Binding a peptidylprolyl isomerase with a minibinder

This site poses two chemical problems at once: covering a patch of aromatic and aliphatic side chains, and satisfying the charged groups and exposed backbone of the loops around it. Burying nonpolar surface generally favors association, whereas burying a polar group without a partner carries a cost. The target is a fungal peptidylprolyl isomerase from leotiomyceta, and the binder is a 73-residue minibinder with three helices.

Target sequence: MGVTKQLISPGNGTDKPKQGDTITMEYTGTLYDQNAPDNKGKQFDSSVGRGDFQTKIGVGQVIRGWDEGVLSADGGMTLGEKCRLTITGDYAYGSRGFPGLIPPNATLVFDVQLKGINSKMM

Starting binder sequence: MRTVDELSNAEFLALIVRYYYEEYGDAPDVEVLADATDEELGAVIADIFERHPQPRNYDAFLDELQVLLDRLQ

This is the structural model for those sequences.
């Protein structure tokens, strides 16, 4: 399935990133756990406390689940939007994972907020 | 000559530590042993994530690790 998106809080509804844009993102990544609230299991990474994360989007600098989740899922994110991306292993860290932290073929849950598109900030 | 998929988990992690040292001059100060437990391996990976934000593209990362492995063999 790749990536699915659940809206947490709407953005401005108008400003969408395009392929090649630099986005500014706040994120928290957890392992998928069908028995946990919001399917959010053990946390493996977060930008909270370290400053927001910047990347070009749509160009394979990030995992495929982010490229597609930000640009395409449910029509794409808009500036200020918070959403939950559920990303299958083949769109994330694959069969190798990161031993001891991210298991083989792990489905991941990323809560993200699009805080900026290029120089335009929320 | 081995490929990255042929490495044990401990060998894979040791290669990752070497990669971050060479790319950034910054890596966990830890010796990765052949018999490291999953808990020990996970702790090293978590320290790397604290220093170097992921979610970078994993296929590209594995390709870069293979280049490093080839040079070391």
């Amino acid at each position: 399935m790749g990536v699915t998106k659940q809206l947490i809080s709407p953005g401005n509804g108008t400003d969408k990133p395009k392929q090649g844009d630099t986005i500014t993102m706040e994120y928290t990544g957890t392992l998928y756990d069908q028995n946990a609230p919001d399917n959010k299991g053990k946390q493996f990474d977060s930008s909270v406390g370290r400053g927001d994360f910047q990347t070009k989007i749509g160009v394979g600098q990030v995992i495929r689940g982010w490229d597609e989740g930000v640009l395409s899922a449910d029509g794409g994110m808009t500036l200020g939007e918070k959403c939950r991306l559920t990303i299958t292993g083949d769109y994330a860290y694959g069969s190798r994972g990161f031993p001891g932290l991210i298991p083989p073929n792990a489905t991941l849950v990323f809560d993200v907020q699009l805080k900026g598109i290029n120089s335009k900030m929320m | 000559m081995r490929t990255v998929d042929e490495l044990s988990n401990a060998e894979f992690l040791a290669l990752i530590v070497r990669y971050y040292y060479e790319e950034y001059g910054d890596a966990p100060d830890v010796e990765v042993l052949a018999d490291a437990t999953d808990e020990e391996l996970g702790a090293v990976i978590a320290d790397i994530f604290e220093r170097h934000p992921q979610p970078r593209n994993y296929d590209a990362f594995l390709d870069e690790l293979q280049v490093l492995l080839d040079r070391l063999q």

All structures and binding effects described here come from computation, not from laboratory measurement.

In the starting design, binder Phe12, Ile16, Leu41, Ile45, Phe49, Tyr58 and Phe61 gather around the target loop running from Arg96 to Ile102. A binder loop covers the neighboring surface, placing Pro53 against target Arg50 and Phe53, and Pro55 against target Tyr27, Phe53 and Trp66. Each candidate is made from, and compared with, the working design, meaning the best-ranked variant up to that point.

1. Are D38L and F61M together expected to improve, impair or maintain binding? Prediction: They likely improve it. Binder Asp38, in the second helix, only grazes target Gly100, whereas leucine rests against both Pro99 and Gly100. In the third helix, Met61 keeps the contact that phenylalanine makes with target Phe98. Elsewhere, binder Leu13 reaches target Pro99 and binder Asn57 gains a hydrogen bond to the backbone of target Gly60, though binder Tyr58 parts from target Arg96. Leucine plausibly suits this uncharged stretch of loop better than a carboxylate, but the two edits share the credit. Both enter the working design.

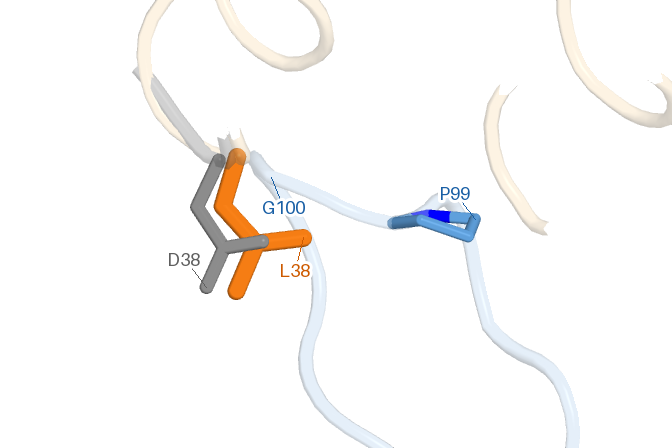
D38L beside target Pro99 and Gly100, with the old side chain in gray, the new one in orange and target residues in blue. These views use one predicted model apiece and draw its polar contacts as dashes; only those that persist from model to model count as bonds in the text.

2. Are I45L and Y58L likely to make the binder stickier toward the target? Prediction: No, likely far less sticky. Binder Ile45, in the second helix, lies against target Phe98 and Leu101. Binder Tyr58, in the third, contacts target Tyr93, Gly97 and Phe98 and hydrogen-bonds to the Gly97 backbone. The edited binder cannot be placed reliably, so its contacts are unknown. Leucine at 58 has neither a ring nor a hydroxyl, a plausible cost, although the altered branching at 45 may also matter. Neither edit is kept.

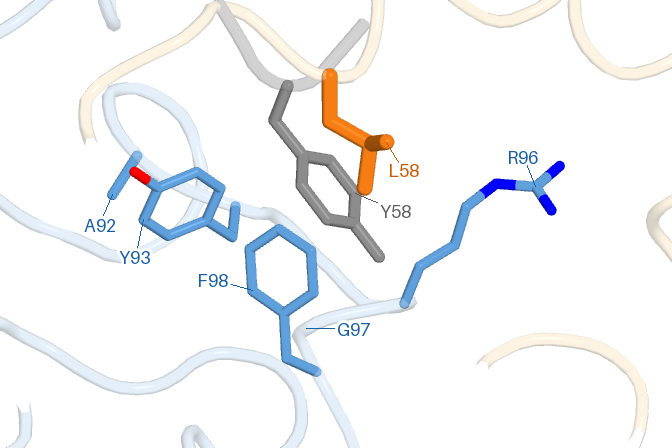
Y58L with target Tyr93, Arg96, Gly97 and Phe98.

3. Which word fits the predicted binding of the F12V, L13Y, L38I and Y58R variant, stronger or weaker? Prediction: Much weaker. All four positions face one target loop: binder Phe12 meets its Arg96 and Pro99, Leu13 its Pro99, Leu38 its Pro99 and Gly100, and Tyr58 its Tyr93, Gly97 and Phe98. No dependable structure emerges for the new complex. Removing the rings at 12 and 58 while adding positive charge near target Arg96 could be responsible, but no single edit can be blamed. The working design stands.

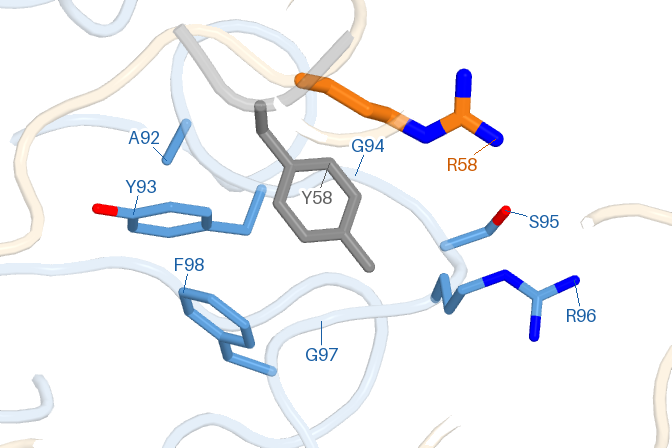
Y58R along the target stretch from Ala92 to Phe98.

4. Is the R51Q variant expected to outperform the working design at binding? Prediction: No, it underperforms. Binder Arg51, in the second helix, makes only marginal contact with target Arg50, and the same holds for glutamine. Removing a positive charge near another might seem helpful, and the contacts do not explain the decline. Arg51 stays.

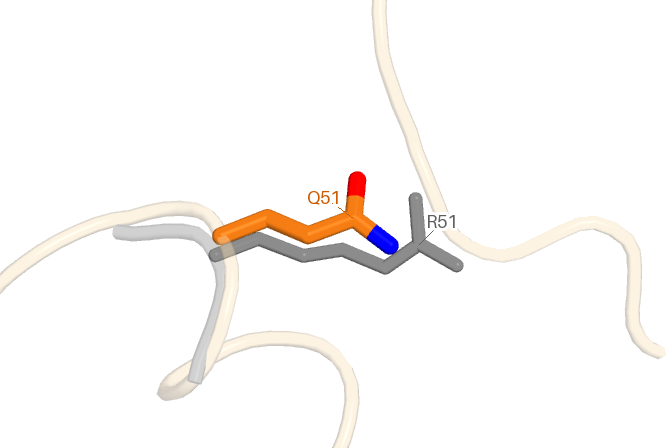
R51Q on the binder, with no target residue near enough to be drawn.

5. Is modelled binding lower or higher after Y58W? Prediction: Much lower. Tryptophan still touches target Tyr93 and Phe98 and adds Arg96, but it leaves Gly97 and hydrogen-bonds to the Tyr93 backbone instead. Hydrogen bonds also vanish elsewhere, from binder Asn9 to target Arg96, from the binder Gln54 backbone to target Tyr93, and from binder Asn57 to the target Val62 backbone. The larger ring appears to fit only by disturbing the surrounding interface, which suggests that aromatic character alone is not enough here. Tyr58 is retained.

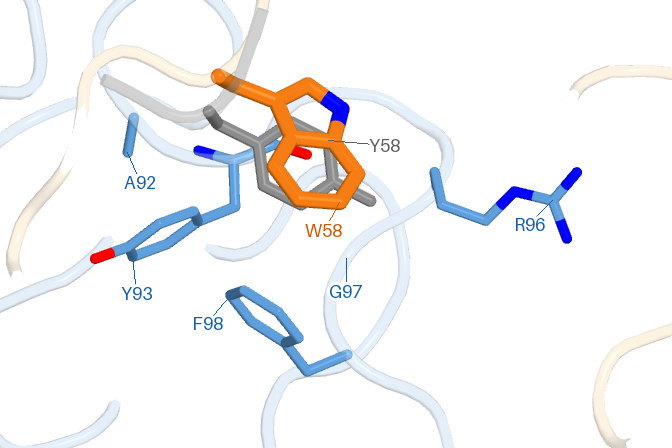
Y58W among target Ala92, Tyr93, Arg96, Gly97 and Phe98.

6. Going by computed binding, would ordering F12I be cause for regret? Prediction: Probably; binding gets far worse. Binder Phe12, in the first helix, lies against target Arg96 and Pro99, and a flat aromatic face is a good partner for both arginine and proline. The isoleucine variant has no trustworthy placement on the target. Because this edit comes alone, a reasonable inference is that a shorter, branched side chain cannot replace the ring, despite being hydrophobic. Phe12 remains.

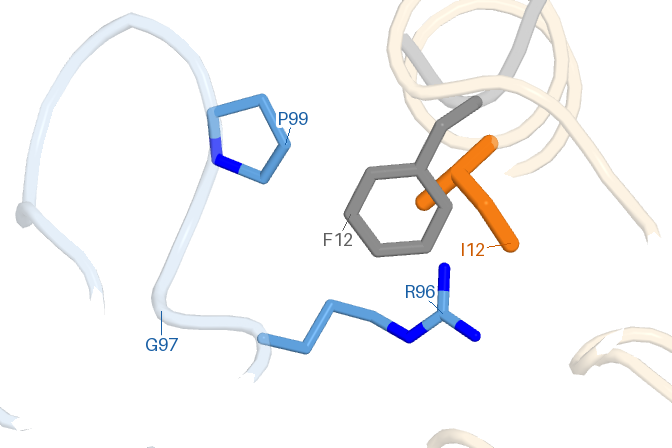
F12I next to target Arg96, Gly97 and Pro99.

7. Are N9D, E50A, R56I and V67A expected to improve, impair or maintain binding? Prediction: They likely impair it. In the first helix, binder Asp9 turns a hydrogen bond with target Arg96 into a salt bridge and stays against Pro99. Binder positions 50 and 56 only skim the target before and after, and 67 has no lasting contact. Meanwhile, binder Leu38 loses its contact with target Pro99. The salt bridge looks favorable, but its effect cannot be separated from those of the other edits. The whole set is dropped.

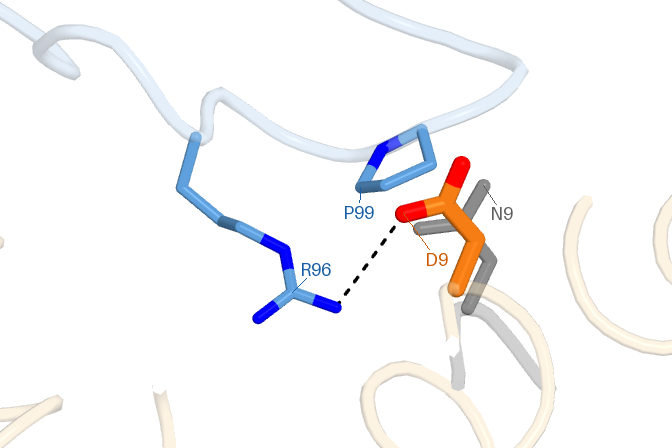
N9D with target Arg96 and Pro99.

8. Is L7M likely to make the binder stickier? Prediction: No, binding is likely about unchanged. Binder residue 7 sits in the loop before the first helix and hydrogen-bonds to target Arg96 through its backbone. Methionine preserves that bond, presumably because a flexible side chain of similar size leaves the main chain where it is. The working design keeps Leu7.

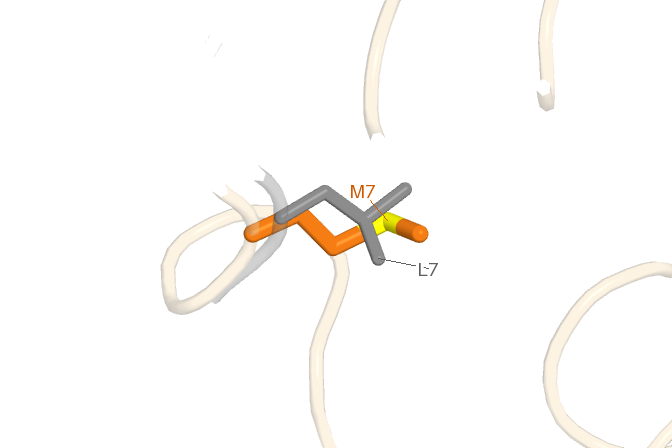
L7M on the binder, with no target residue within drawing distance.

9. Is predicted binding stronger or weaker with L7F and E50A? Prediction: Much weaker. Binder Phe7 loses the backbone hydrogen bond to target Arg96, and binder Asn9 loses its bond to the same residue. The backbones of binder Phe49 and Gln54 also release target Arg50 and Asp45, respectively. New packing, of binder Ala50 against target Arg50 and binder Tyr58 against target Arg96, apparently does not compensate. The bulky ring may displace the loop that carries it, but E50A could contribute too. Both are set aside.

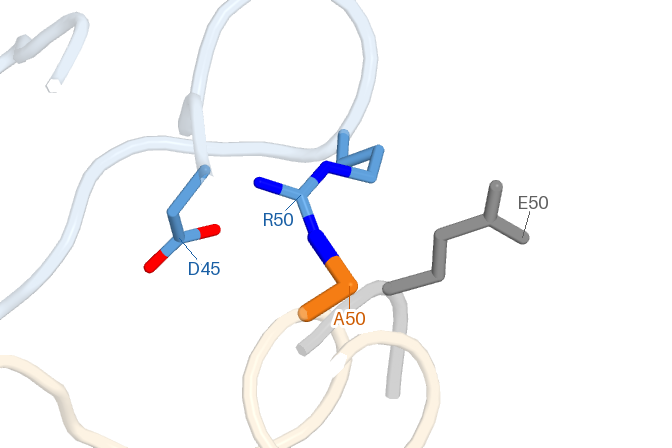
E50A near target Asp45 and Arg50.

10. Should a variant with F12Q, G42T, I45L and Y58W outperform the working design in modelled binding? Prediction: No, it underperforms by a wide margin. Its bound arrangement is too uncertain to read. In the working design, binder Phe12, Ile45 and Tyr58 all press against the target loop around Phe98, while Gly42, in the second helix, passes close to target Pro99, Gly100 and Leu101. Threonine might crowd that approach, and glutamine removes the ring at 12. However, Y58W is already very costly alone, so this candidate says little about the other edits. None is carried forward.

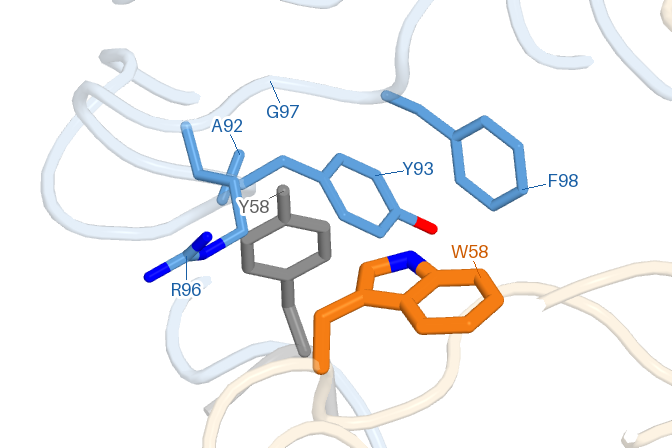
Y58W shown against target Tyr93, Arg96, Gly97 and Phe98.

11. Is computed binding lower or higher after P53H? Prediction: Higher. In the working design, binder Pro53, in the loop after the second helix, contacts only target Phe53. Histidine keeps that contact, extends to target Tyr27, Ser47 and Arg50, and forms hydrogen bonds with Tyr27 and Arg50. Its ring offers both a flat packing surface and polar nitrogens, which seems to suit this partly aromatic, partly polar patch. His53 joins the working design.

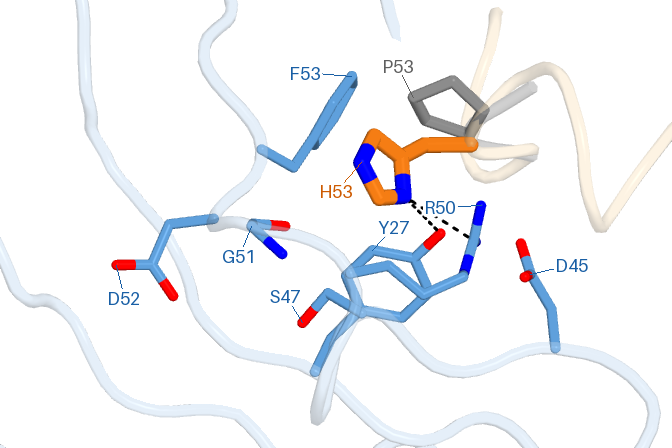
P53H among target Tyr27, Asp45, Ser47, Arg50 and Phe53.

12. On predicted binding alone, would one regret ordering L7I with Y58F? Prediction: Probably; binding becomes much worse. Binder Ile7 loses the backbone hydrogen bond to target Arg96. Binder Phe58 stays against target Tyr93 and Phe98 but, lacking the hydroxyl, loses the hydrogen bond to Gly97 along with the packing there. Each edit thus removes a polar link to the same target loop, and either or both could account for the drop. Leu7 and Tyr58 stay.

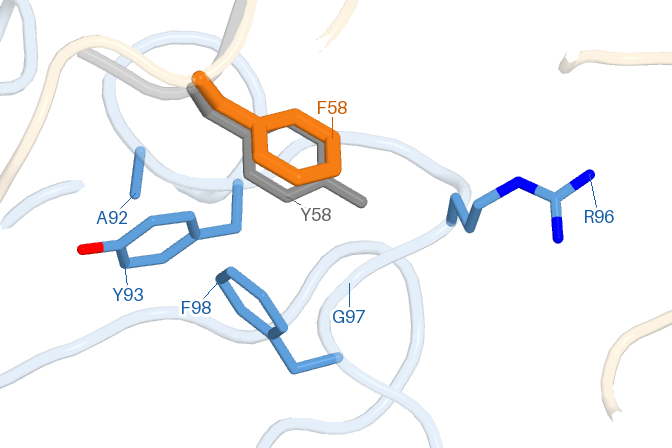
Y58F beside target Tyr93, Arg96, Gly97 and Phe98.

13. Would S8T, N9D, H53P and R56S be expected to improve, impair or maintain binding? Prediction: They likely impair it. Binder Thr8 keeps the backbone bond to target Arg96, Asp9 forms its salt bridge to that arginine, and binder residue 56 remains peripheral. Proline at 53 still touches target Arg50 and Phe53 but gives up histidine's hydrogen bonds and its reach to Tyr27 and Ser47. Binder Asn57 also loses its bond to the target Val62 backbone. Given candidate 11, the loss of histidine is the likeliest cause, though it is not isolated here. The working design is unchanged.

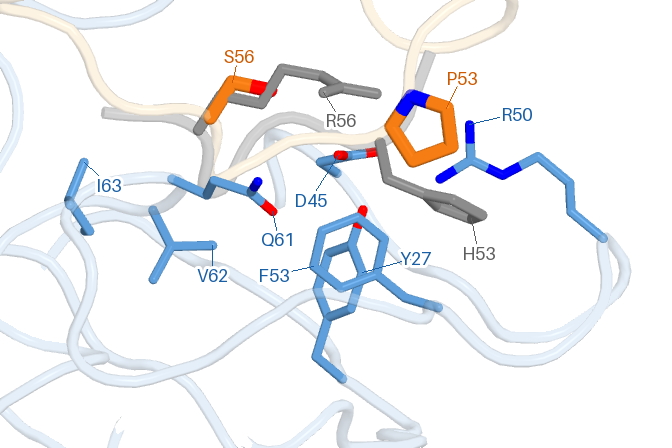
H53P and R56S with target Tyr27, Arg50, Phe53, Gln61, Val62 and Ile63.

14. Which describes the modelled binding of the N9D, L13V, Y21R and M61F variant, stronger or weaker? Prediction: Stronger. Binder Asp9 replaces a neutral hydrogen bond to target Arg96 with a salt bridge. One helical turn along, Val13 rests on target Pro99, which Leu13 no longer touches steadily in the working design. Binder residue 21 has no lasting target contact either way, and Phe61 meets target Phe98 as methionine does. Elsewhere, binder Gly42 gains a backbone-to-backbone hydrogen bond with target Pro99, binder Ala46 meets target Leu101, and binder Tyr58 regains target Arg96. This suggests a closer fit around the whole loop. The credit belongs to the group, especially as N9D also appears in two poorer candidates. All four edits are adopted.

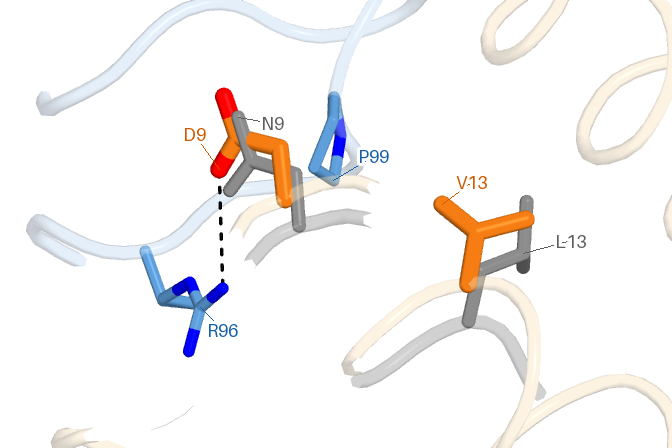
N9D and L13V alongside target Arg96 and Pro99.

15. Is the I16L and H53D variant expected to bind better than the working design? Prediction: No, it underperforms. Binder residue 16, in the first helix, contacts target Phe98 with either side chain. Binder Asp53 forms a salt bridge with target Arg50 and stays against Phe53, but loses Tyr27 and Ser47. Binder Ile45 gains target Pro99, while binder Phe49, Gln54 and Asn57 lose interactions with target Ile102, Asp45 and Gln61, respectively. A charge pair seems not to replace histidine's broader fit, although I16L may share the blame. Neither edit is kept.

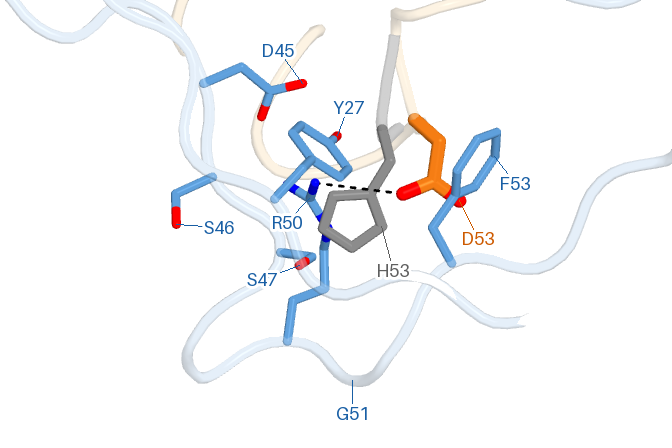
H53D amid target Tyr27, Asp45, Ser47, Arg50 and Phe53.

16. Is I16V likely to make the binder cling more tightly? Prediction: No, binding is likely much the same. Valine is one carbon smaller than isoleucine and no longer reaches target Phe98 consistently. The backbone of binder Ser8 also loses its bond to target Arg96. Both losses appear tolerable, perhaps because other binder residues still engage those two side chains. Ile16 remains.

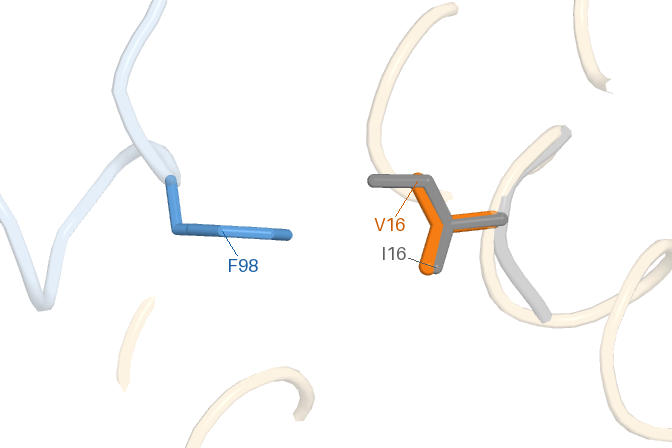
I16V near target Phe98.

17. Is predicted binding lower or higher after A34D and H53P? Prediction: Much lower. Binder residue 34, in a loop, has no persistent target contact before or after. Proline at 53 holds none of histidine's contacts with target Tyr27, Ser47, Arg50 and Phe53. Binder Phe49 also loses target Phe44 and Ile102, and binder Ala46 loses target Leu101, while binder Ile45, Gln54 and Pro55 pick up new contacts. The interface appears to shift without histidine, though an indirect effect of A34D cannot be excluded. Both edits are discarded.

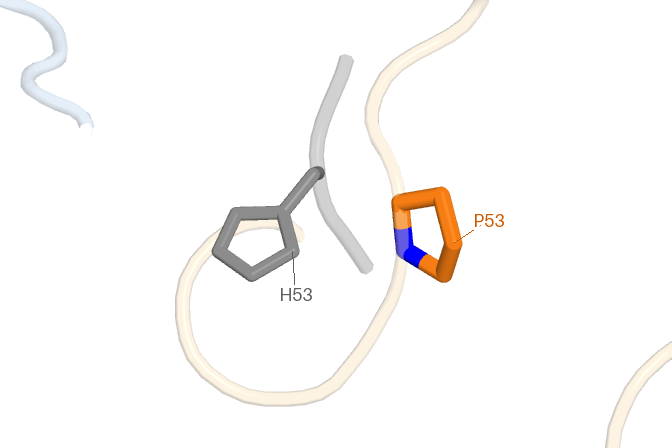
H53P with the old binder laid onto the new pose and no target residue close enough to be drawn.

18. Judging by modelled binding, is E50R an order one would regret? Prediction: Not really; binding is essentially unchanged. Binder residue 50, in the second helix, hydrogen-bonds to target Arg50 through its backbone whether it is glutamate or arginine. Tolerance of a full charge reversal suggests that the charge of this side chain matters little to the interface. The working design keeps Glu50.

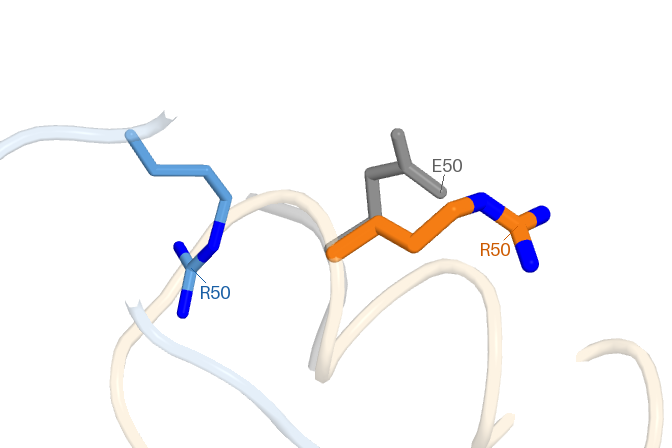
The binder edit E50R beside target Arg50.

The best design overall is candidate 14, which differs from the start by N9D, L13V, Y21R, D38L and P53H. It ranks far above the start in predicted binding, and its interface is modelled with confidence.

Final binder sequence: MRTVDELSDAEFVALIVRYYREEYGDAPDVEVLADATLEELGAVIADIFERHHQPRNYDAFLDELQVLLDRLQ

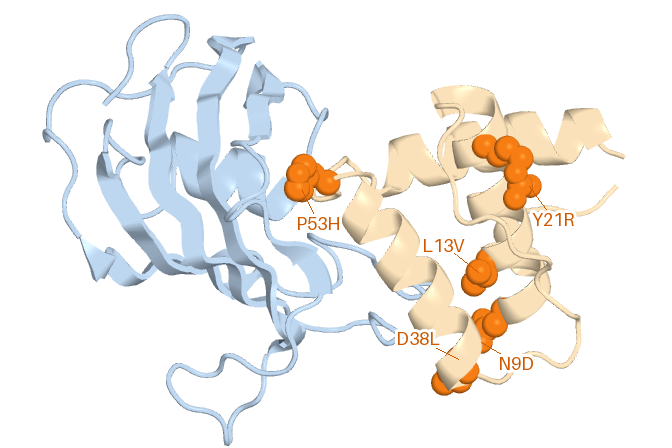
The whole final complex, with the target in pale blue, the binder in pale orange and side chains that differ from the start as orange spheres.

The predictions favor a binder that wraps the target loop from Arg96 to Ile102 in nonpolar side chains while also hydrogen-bonding to it. The clearest preferences are phenylalanine at binder position 12, against target Arg96 and Pro99, and tyrosine at 58, with its ring against target Tyr93 and Phe98 and its hydroxyl bonded to the Gly97 backbone. Binder Val13, Leu38, Leu41, Ile45, Phe49 and Phe61 complete the nonpolar surface, Gly42 meets the target backbone, and Asp9 pairs with target Arg96. Support for these rests on contacts or grouped edits alone.

On the neighboring surface, the predictions favor histidine at binder position 53, where it both packs and hydrogen-bonds with target Tyr27 and Arg50. Binder Pro55 and Asn57, neither of which is varied, lie against the target's aromatic patch and its Gly60 to Ile63 loop.

The changes to avoid are isoleucine at binder position 12, tryptophan at 58 and glutamine at 51, each predicted to weaken binding alone. Every other replacement of Phe12, Tyr58 or His53 also belongs to a poorer candidate, as do phenylalanine and isoleucine at 7, which lose the backbone bond to target Arg96. The predictions leave room for methionine at 7, valine at 16 and arginine at 50.